Client: This site on a peptidase A2 domain-containing protein from Bacteroidota mixes greasy side chains with charged groups and exposed backbone. How can a nanobody cover the grease while satisfying the polar atoms?

The target: MAKIPVELIELEHHNYHLLVQGKFEDGEKGYWIIDTGASKTVFDKKLEQYYTLVEPASDEEYQSAGISEGMVETGVGELQAMAFGKLKIKAQKVALINLEHVNEIYRKYRDVRICGLLGSDLLKKYQCVIDYKYETISFSRPRK

The starting nanobody: EVQLVESGGGLVQAGGSLRLSCVASGITISDSLMAWYRQPPGNERDWVATIFNSALFYADSVKGRFTVSRDNAKNTLYLQMNSLEPEDTATYYCWDHDNDIWGQGTLVTVSS

Predicted complex (target, then binder):
């Protein structure tokens, strides 16, 4: 189990986002929006050095990865393993969306790079607990 | 073919409310990055609001007055506009970022 801080960010008008920092194998850092309302984890399509494009073999492959039909145009990638605190999450399939627009908006509030959005697939797999009182998120090894 | 069709625009007095709709066809907009833009008469198209899954973003000029939302069952993006001001007069467009598709727009006129 790894427990790490989240940053509770208030975009104007009580619009709150939770951010958590992850670290790639090359030591670079990226911020993730935690989104329990998202079914799939999304990664920035422009960060090509951290994933390999995946060509879907069938609609079944898309559904097993939890990719909606509307995300087919954006693609699927195999994101490399990365760390959240001391817990390393394994390489896994993610949806790819160009996040330039999101980062242009975010730059007004924080000097951070949003690299993705953590969805329910990853949050459930790693048995995450989001704690607003202590502003932490915990990750536990998957129970396979 | 992929289309976005806006509706709900019209003439409204200052202080009033309107709800704009953007119905998508040919694509599913659940889990997609969608936005509203507006183009005031004689001006450039300005960003209004963005929805990225559940994450919401608003331009400073509309914060606290406008709300973006999505109904996945109807494949429809909404913009609820409250406390309308004459400077909100514009043609409003919805944008599907992932497919880079724009609607044809719906005109909102706010009279004083």
């Amino acid at each position: 189990m790894a427990k790490i801080p989240v940053e509770l960010i208030e975009l104007e008008h009580h619009n709150y986002h939770l951010l958590v920092q992850g670290k790639f194998e090359d030591g670079e850092k990226g911020y993730w929006i935690i989104d329990t309302g998202a079914s799939k984890t999304v990664f920035d399509k422009k960060l090509e050095q951290y994933y390999t494009l995946v060509e879907p073999a069938s609609d079944e492959e898309y559904q097993s990865a939890g990719i909606s039909e509307g995300m087919v145009e954006t693609g699927v990638g195999e994101l490399q393993a990365m760390a959240f605190g001391k817990l390393k999450i394994k390489a896994q399939k993610v949806a790819l969306i160009n996040l330039e627009h999101v980062n242009e908006i975010y730059r007004k509030y924080r000097d951070v790079r949003i690299c993705g959005l953590l969805g329910s697939d990853l949050l459930k797999k790693y048995q995450c607990v989001i704690d607003y009182k202590y502003e932490t998120i915990s990750f536990s090894r998957p129970r396979k | 073919e992929v289309q976005l069709v806006e509706s709900g625009g019209g003439l409204v007095q200052a202080g009033g409310s309107l709800r704009l709709s953007c119905v998508a066809s040919g694509i599913t907009i659940s889990d997609s990055l969608m936005a509203w833009y507006r183009q005031p008469p004689g001006n450039e198209r300005d960003w209004v609001a963005t929805i990225f899954n559940s994450a919401l973003f608003y331009a400073d000029s509309v914060k606290g007055r406008f709300t973006v939302s999505r109904d996945n069952a109807k494949n429809t993006l909404y913009l609820q506009m409250n406390s309308l001001e004459p400077e909100d007069t514009a043609t409003y467009y919805c944008w599907d970022h992932d497919n880079d598709i724009w609607g044809q727009g719906t005109l909102v006129t706010v009279s004083s």

Consultant: Every structure and binding effect discussed here is a computed prediction, not a measurement. Numbering runs sequentially along each chain, without an antibody scheme. Swaps are always in the binder, and their contact partners are the target's.

Client: Imagine swapping phenylalanine 57 to asparagine and histidine 97 to asparagine. Phe57 rests against Leu11, His17, Val102, Ile105 and Tyr106; His97 hydrogen-bonds to Asn98's backbone. How does affinity compare?

Consultant: It is predicted to be far lower, with no reliable pose. Losing the ring from that largely hydrophobic patch is a plausible cause, though neither swap is isolated.

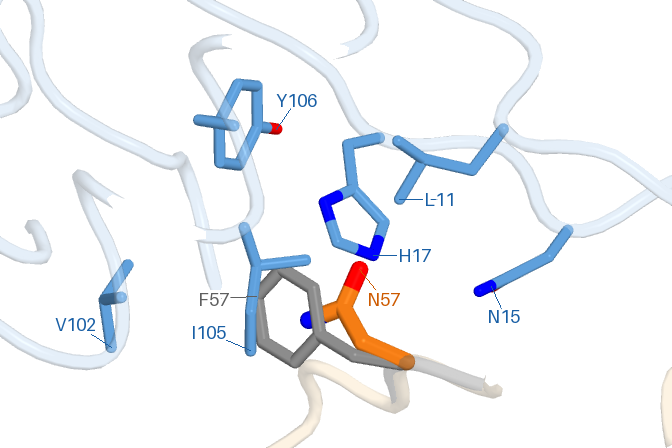
Phenylalanine 57 to asparagine, overlaid on the earlier pose near target Leu11, Ile105 and Tyr106, with the old side chain gray, the new orange and the target blue. Dashes in these pictures mark polar contacts in a single prediction; the text follows the consensus of the predictions, so the two can differ.

Client: Do serine 54 to phenylalanine and leucine 56 to serine favor binding? Ser54 hydrogen-bonds to Asp35 through side chain and backbone; Leu56's backbone bonds to Asn15 and His17.

Consultant: They strongly disfavor predicted binding, and placement becomes uncertain. Phenylalanine has no hydroxyl for target Asp35, which may contribute.

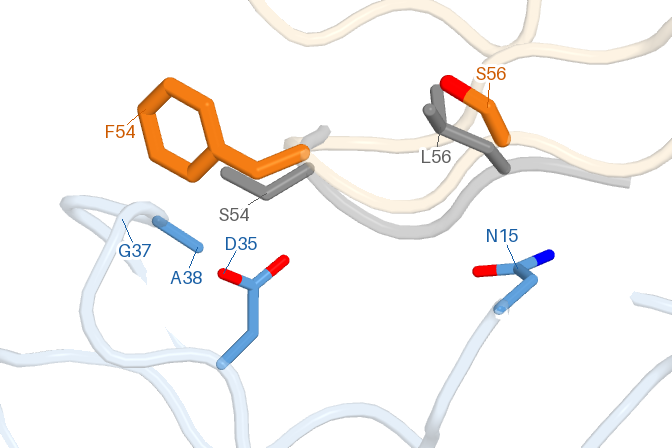
Serine 54 to phenylalanine and leucine 56 to serine, overlaid near target Asn15 and Asp35.

Client: Gain, loss or no change from serine 54 to threonine, leucine 56 to isoleucine and aspartate 98 to glutamate? The first two hold those hydrogen bonds; Asp98 touches Thr74 and Ile97.

Consultant: A large predicted loss, without a convincing pose. These swaps are conservative, so the fit may be tight somewhere.

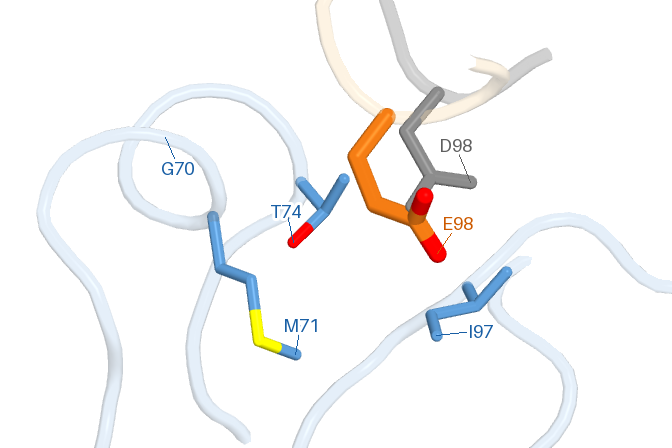
Aspartate 98 to glutamate, near target Thr74 and Ile97.

Client: Does the mutant with threonine 50 to alanine, leucine 56 to tyrosine and aspartate 98 to glutamate lose affinity? Thr50 hydrogen-bonds to His101.

Consultant: Yes, predicted affinity falls steeply, and no pose is dependable. Alanine cannot keep that bond, but any of the swaps could be responsible.

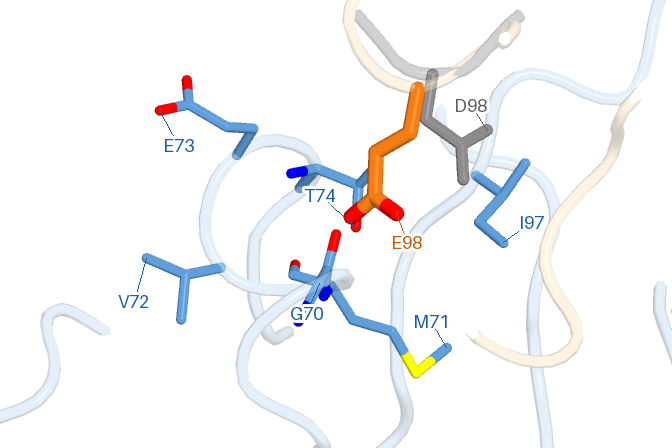
Aspartate 98 to glutamate, overlaid near target Glu73, Thr74 and Ile97.

Client: Which way does affinity move with alanine 55 to aspartate, leucine 56 to tryptophan and aspartate 98 to asparagine? Ala55 grazes His17 and Asp35.

Consultant: Sharply downward in the prediction, with the pose unresolved. Repulsion between the new aspartate and target Asp35 is one possibility.

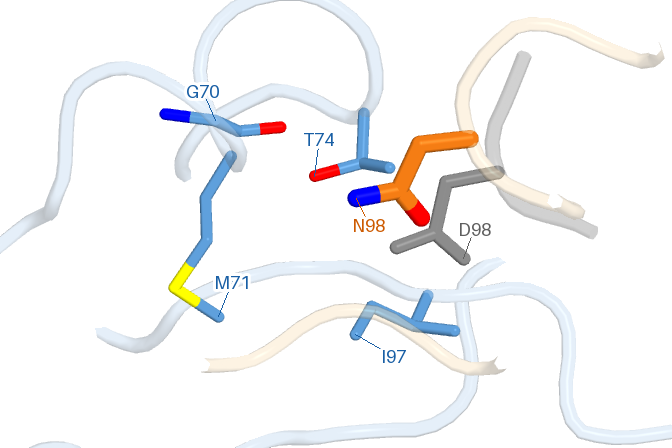
Aspartate 98 to asparagine, overlaid near target Thr74 and Ile97.

Client: Picture threonine 28 to isoleucine, serine 54 to asparagine and asparagine 99 to aspartate. Ser54 holds Asp35, while Thr28 brushes Gly70 and Asn99 brushes Glu73. How does that compare?

Consultant: Expected affinity is far lower, with no trustworthy placement. Ser54 has the most contact to lose, making its swap the main suspect.

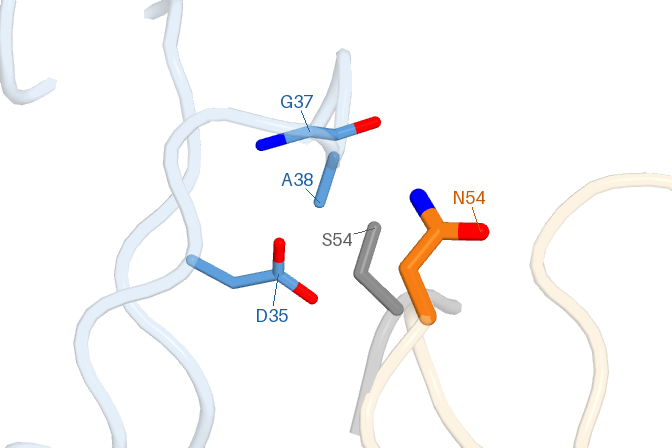
Serine 54 to asparagine, overlaid near target Asp35, Gly37 and Ala38.

Client: Do threonine 28 to leucine and asparagine 53 to lysine favor binding? Thr28 skims Gly70; Asn53 lies against Ala38 and Leu117.

Consultant: They strongly favor predicted binding, and both carry forward in the best design so far. Leu28 reaches Met71, Lys53 keeps the old partners, and binder Val2 and Gly26 engage target Val72, the latter backbone to backbone. A better hold on that loop may explain it, though the credit cannot be divided.

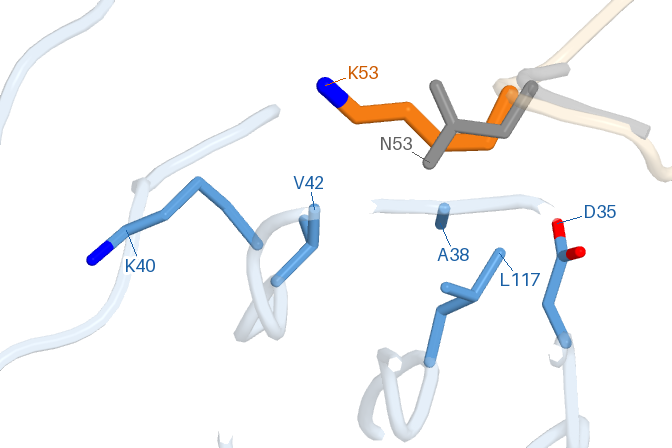
Asparagine 53 to lysine, near target Ala38 and Leu117.

Client: Gain, loss or no change from serine 54 to tyrosine and leucine 56 to isoleucine, where the binder bonds to Asp35, Asn15 and His17?

Consultant: A large computed loss, with no settled pose. Tyrosine has a hydroxyl, but probably cannot put it where serine does.

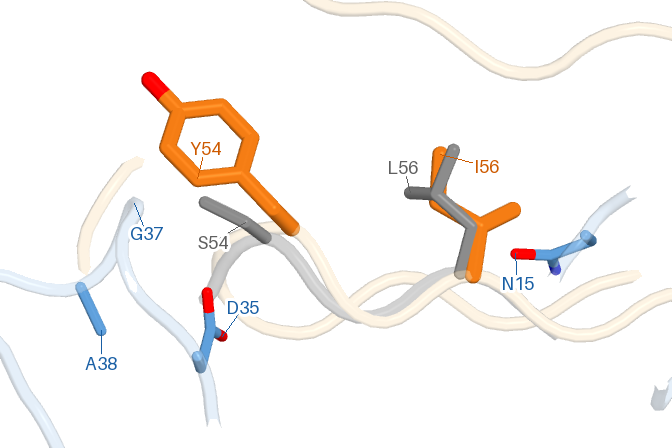
Serine 54 to tyrosine and leucine 56 to isoleucine, near target Asn15 and Asp35.

Client: Is affinity lost with glycine 26 to tyrosine, aspartate 31 to asparagine and threonine 50 to serine? The originals hydrogen-bond to Val72, Thr74 and His101, respectively.

Consultant: Yes, heavily, the prediction says, and the pose is doubtful. All those bonds remain chemically possible, so the contacts don't explain it.

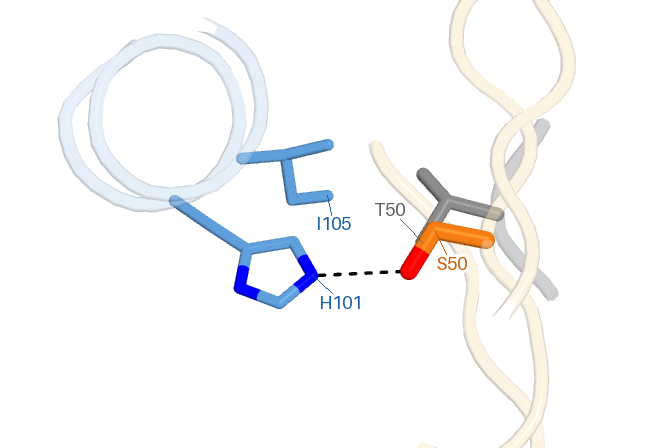
Threonine 50 to serine, near target His101 and Ile105.

Client: Which way does affinity move with glycine 26 to asparagine and isoleucine 27 to phenylalanine? Gly26 bonds to Val72; Ile27 grazes Met71 and Val72.

Consultant: Downward, as modelled. Phe27 settles against Met71, but the backbone bond to Val72 disappears, as does binder Val2's contact there. Those losses probably outweigh the new packing.

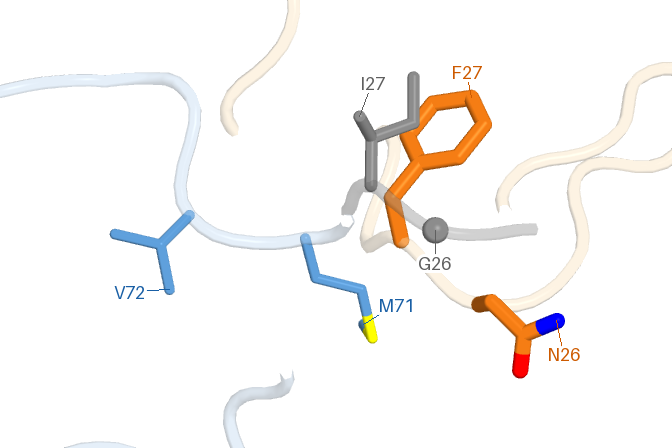
Glycine 26 to asparagine and isoleucine 27 to phenylalanine, near target Met71 and Val72.

Client: Imagine leucine 56 to alanine and asparagine 99 to tyrosine. Leu56 bonds to Asn15 and His17; Asn99 now brushes Val72. How does affinity compare?

Consultant: It is predicted to be far lower, without a credible pose. Leu56's side chain may help position its bonding backbone, or the tyrosine may fit poorly.

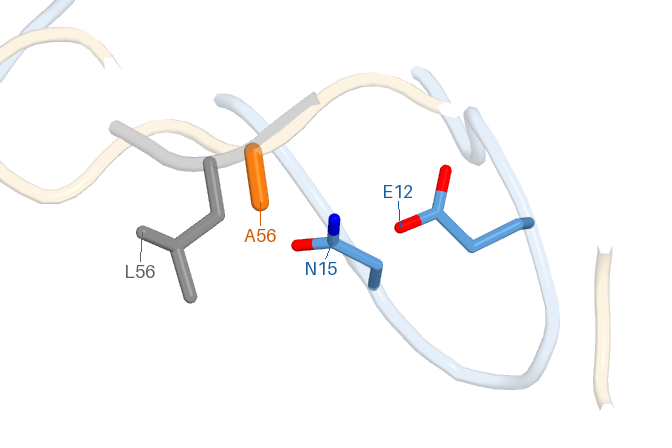
Leucine 56 to alanine, near target Glu12 and Asn15.

Client: Do serine 32 to phenylalanine and alanine 55 to valine favor binding? Ser32 has no lasting contact; Ala55 hardly reaches His17 and Asp35.

Consultant: They favor predicted binding, and both join the best design so far. Phe32 covers Val72, Glu73, Thr74 and Ile97, while Val55 fits against His17, Ile33 and Asp35. Together they seem to fill space that the small residues leave empty.

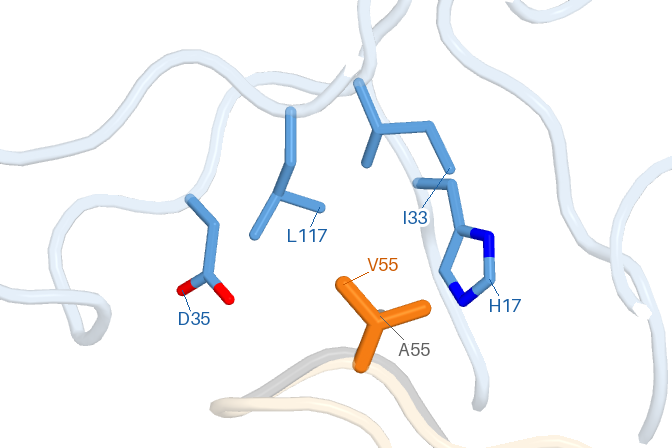
Alanine 55 to valine, near target His17, Ile33 and Asp35.

Client: Gain, loss or no change from valine 55 to arginine and phenylalanine 57 to methionine? Val55 has those new contacts, and Phe57 occupies the patch around Ile105.

Consultant: A large predicted loss, leaving placement unclear. Arginine may be too long for valine's niche, and methionine lacks the ring's flat surface.

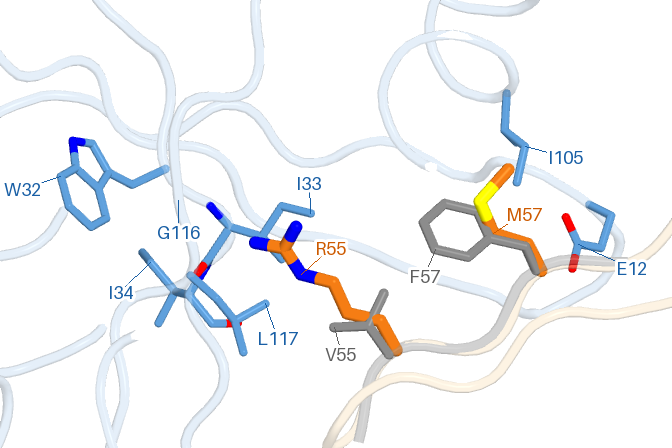
Valine 55 to arginine and phenylalanine 57 to methionine, overlaid near target Ile33 and Ile105.

Client: Is affinity lost with serine 54 to proline, leucine 56 to glutamate and aspartate 98 to tryptophan? Ser54 now bonds to Gly37 too; Asp98 salt-bridges Lys45, touches Ile97 and bonds to Asn98.

Consultant: Yes, modelled affinity drops greatly and the pose changes. Trp98 meets Val42 and Ile97, but the hydrogen bonds at all three positions vanish, along with the salt bridge. Proline, lacking both hydroxyl and backbone NH, plausibly contributes.

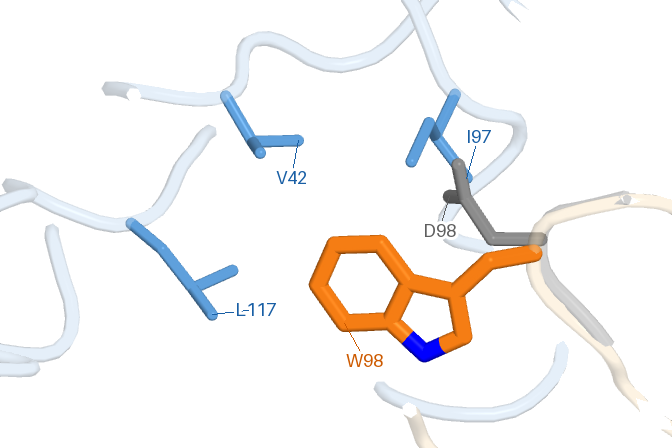
Aspartate 98 to tryptophan, near target Val42 and Ile97, with the old binder laid onto the new pose.

Client: Which way does affinity move with lysine 53 to histidine and asparagine 99 to leucine? Lys53 touches Ala38 and Leu117; Asn99 skims Val72.

Consultant: Predicted affinity stays about level, so neither swap is kept. His53 retains those partners and Leu99 presses on Val72, but binder Phe32 loses Val72 and Ile97, perhaps cancelling any benefit.

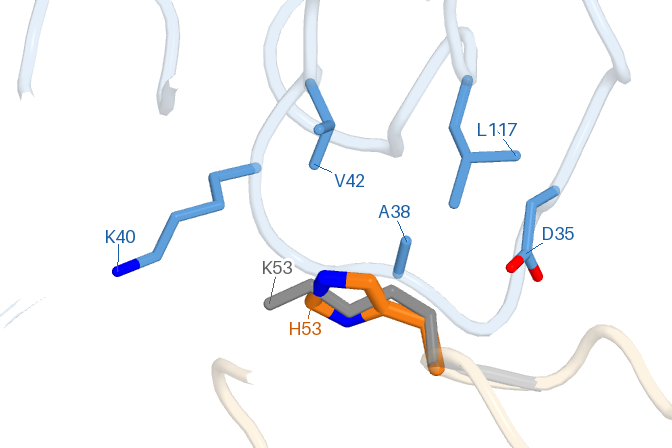
Lysine 53 to histidine, near target Ala38 and Leu117.

Client: Picture glycine 26 to arginine, histidine 97 to phenylalanine and aspartate 98 to tryptophan. The originals bond to Val72, Asn98 and Lys45. How does this mutant compare?

Consultant: Computed affinity is far lower, with no firm pose. Stripping CDR3 of its polar links to target Asn98 and Lys45 may be why.

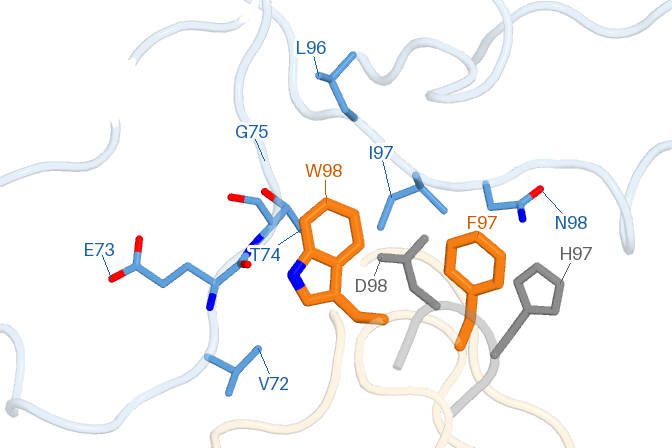
Histidine 97 to phenylalanine and aspartate 98 to tryptophan, overlaid near target Ile97 and Asn98.

Client: Do aspartate 31 to glycine, phenylalanine 52 to arginine and tyrosine 58 to phenylalanine favor binding? Asp31 grazes Thr74 and Ile97, Phe52 sits among Val42, Ile97, Leu99 and Leu117, and Tyr58's backbone bonds to Glu12.

Consultant: They strongly disfavor predicted binding, and placement is unreliable. Burying arginine's charge among hydrophobic residues is the likeliest problem.

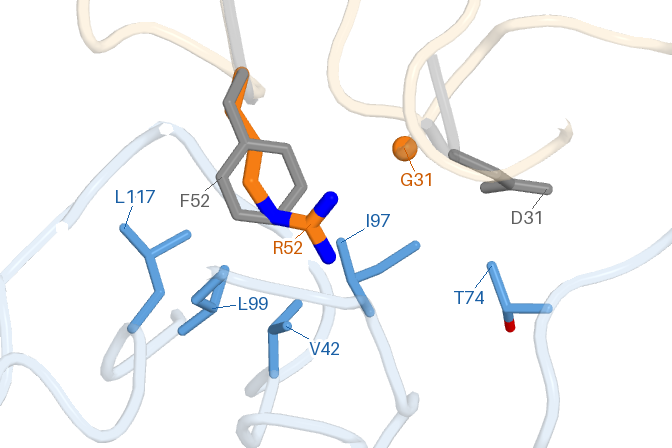
Phenylalanine 52 to arginine and aspartate 31 to glycine, overlaid near target Val42, Thr74 and Ile97.

Client: Gain, loss or no change from glycine 26 to phenylalanine, phenylalanine 52 to leucine and histidine 97 to glutamine? The originals contact Val72, that hydrophobic cluster, and Asn98 with His101, respectively.

Consultant: A predicted gain, and all three are kept. Phe26 preserves the backbone bond to Val72, so glycine is not required, and Gln97 preserves the bond to Asn98. Leu52 touches Ile97 and Leu117, while binder Lys53 gains Val42 and Trp95 gains His101. The smaller leucine may let its neighbors settle, but no swap is isolated.

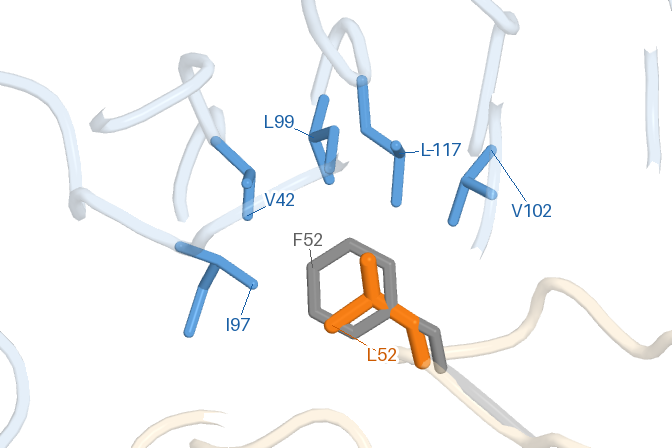
Phenylalanine 52 to leucine, near target Val42, Ile97 and Leu117.

Client: Which design is best overall?

Consultant: That mutant, confidently posed and predicted to bind far better than the start: EVQLVESGGGLVQAGGSLRLSCVASFILISDFLMAWYRQPPGNERDWVATILKSVLFYADSVKGRFTVSRDNAKNTLYLQMNSLEPEDTATYYCWDQDNDIWGQGTLVTVSS

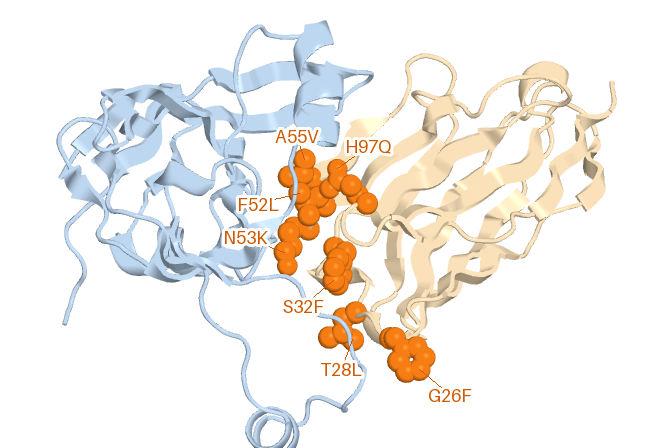
The final complex, with the target pale blue, the binder pale orange and side chains differing from the start as orange spheres.

Client: What does this target want from a binder?

Consultant: The predictions favor a CDR2 that pairs precise hydrogen bonds with hydrophobic filling. Small, polar Ser54 meets target Asp35 and Gly37, and Leu56's backbone meets target Asn15 and His17. Around them, the binder does best with nonpolar Leu52, compact Val55 and aromatic Phe57, while Thr50's hydroxyl serves target His101.

In CDR1, they favor hydrophobic Leu28 and Phe32 along the target loop from Met71 to Thr74, with position 26's backbone bond intact. In CDR3, they favor a hydrogen-bonding side chain at 97 for target Asn98, and aspartate at 98 for target Lys45.

They argue against charge at binder positions 52 and 55, and against replacing Ser54, Leu56, Phe57 or Asp98, even conservatively. Every mutant combines swaps, so each of these preferences remains an inference.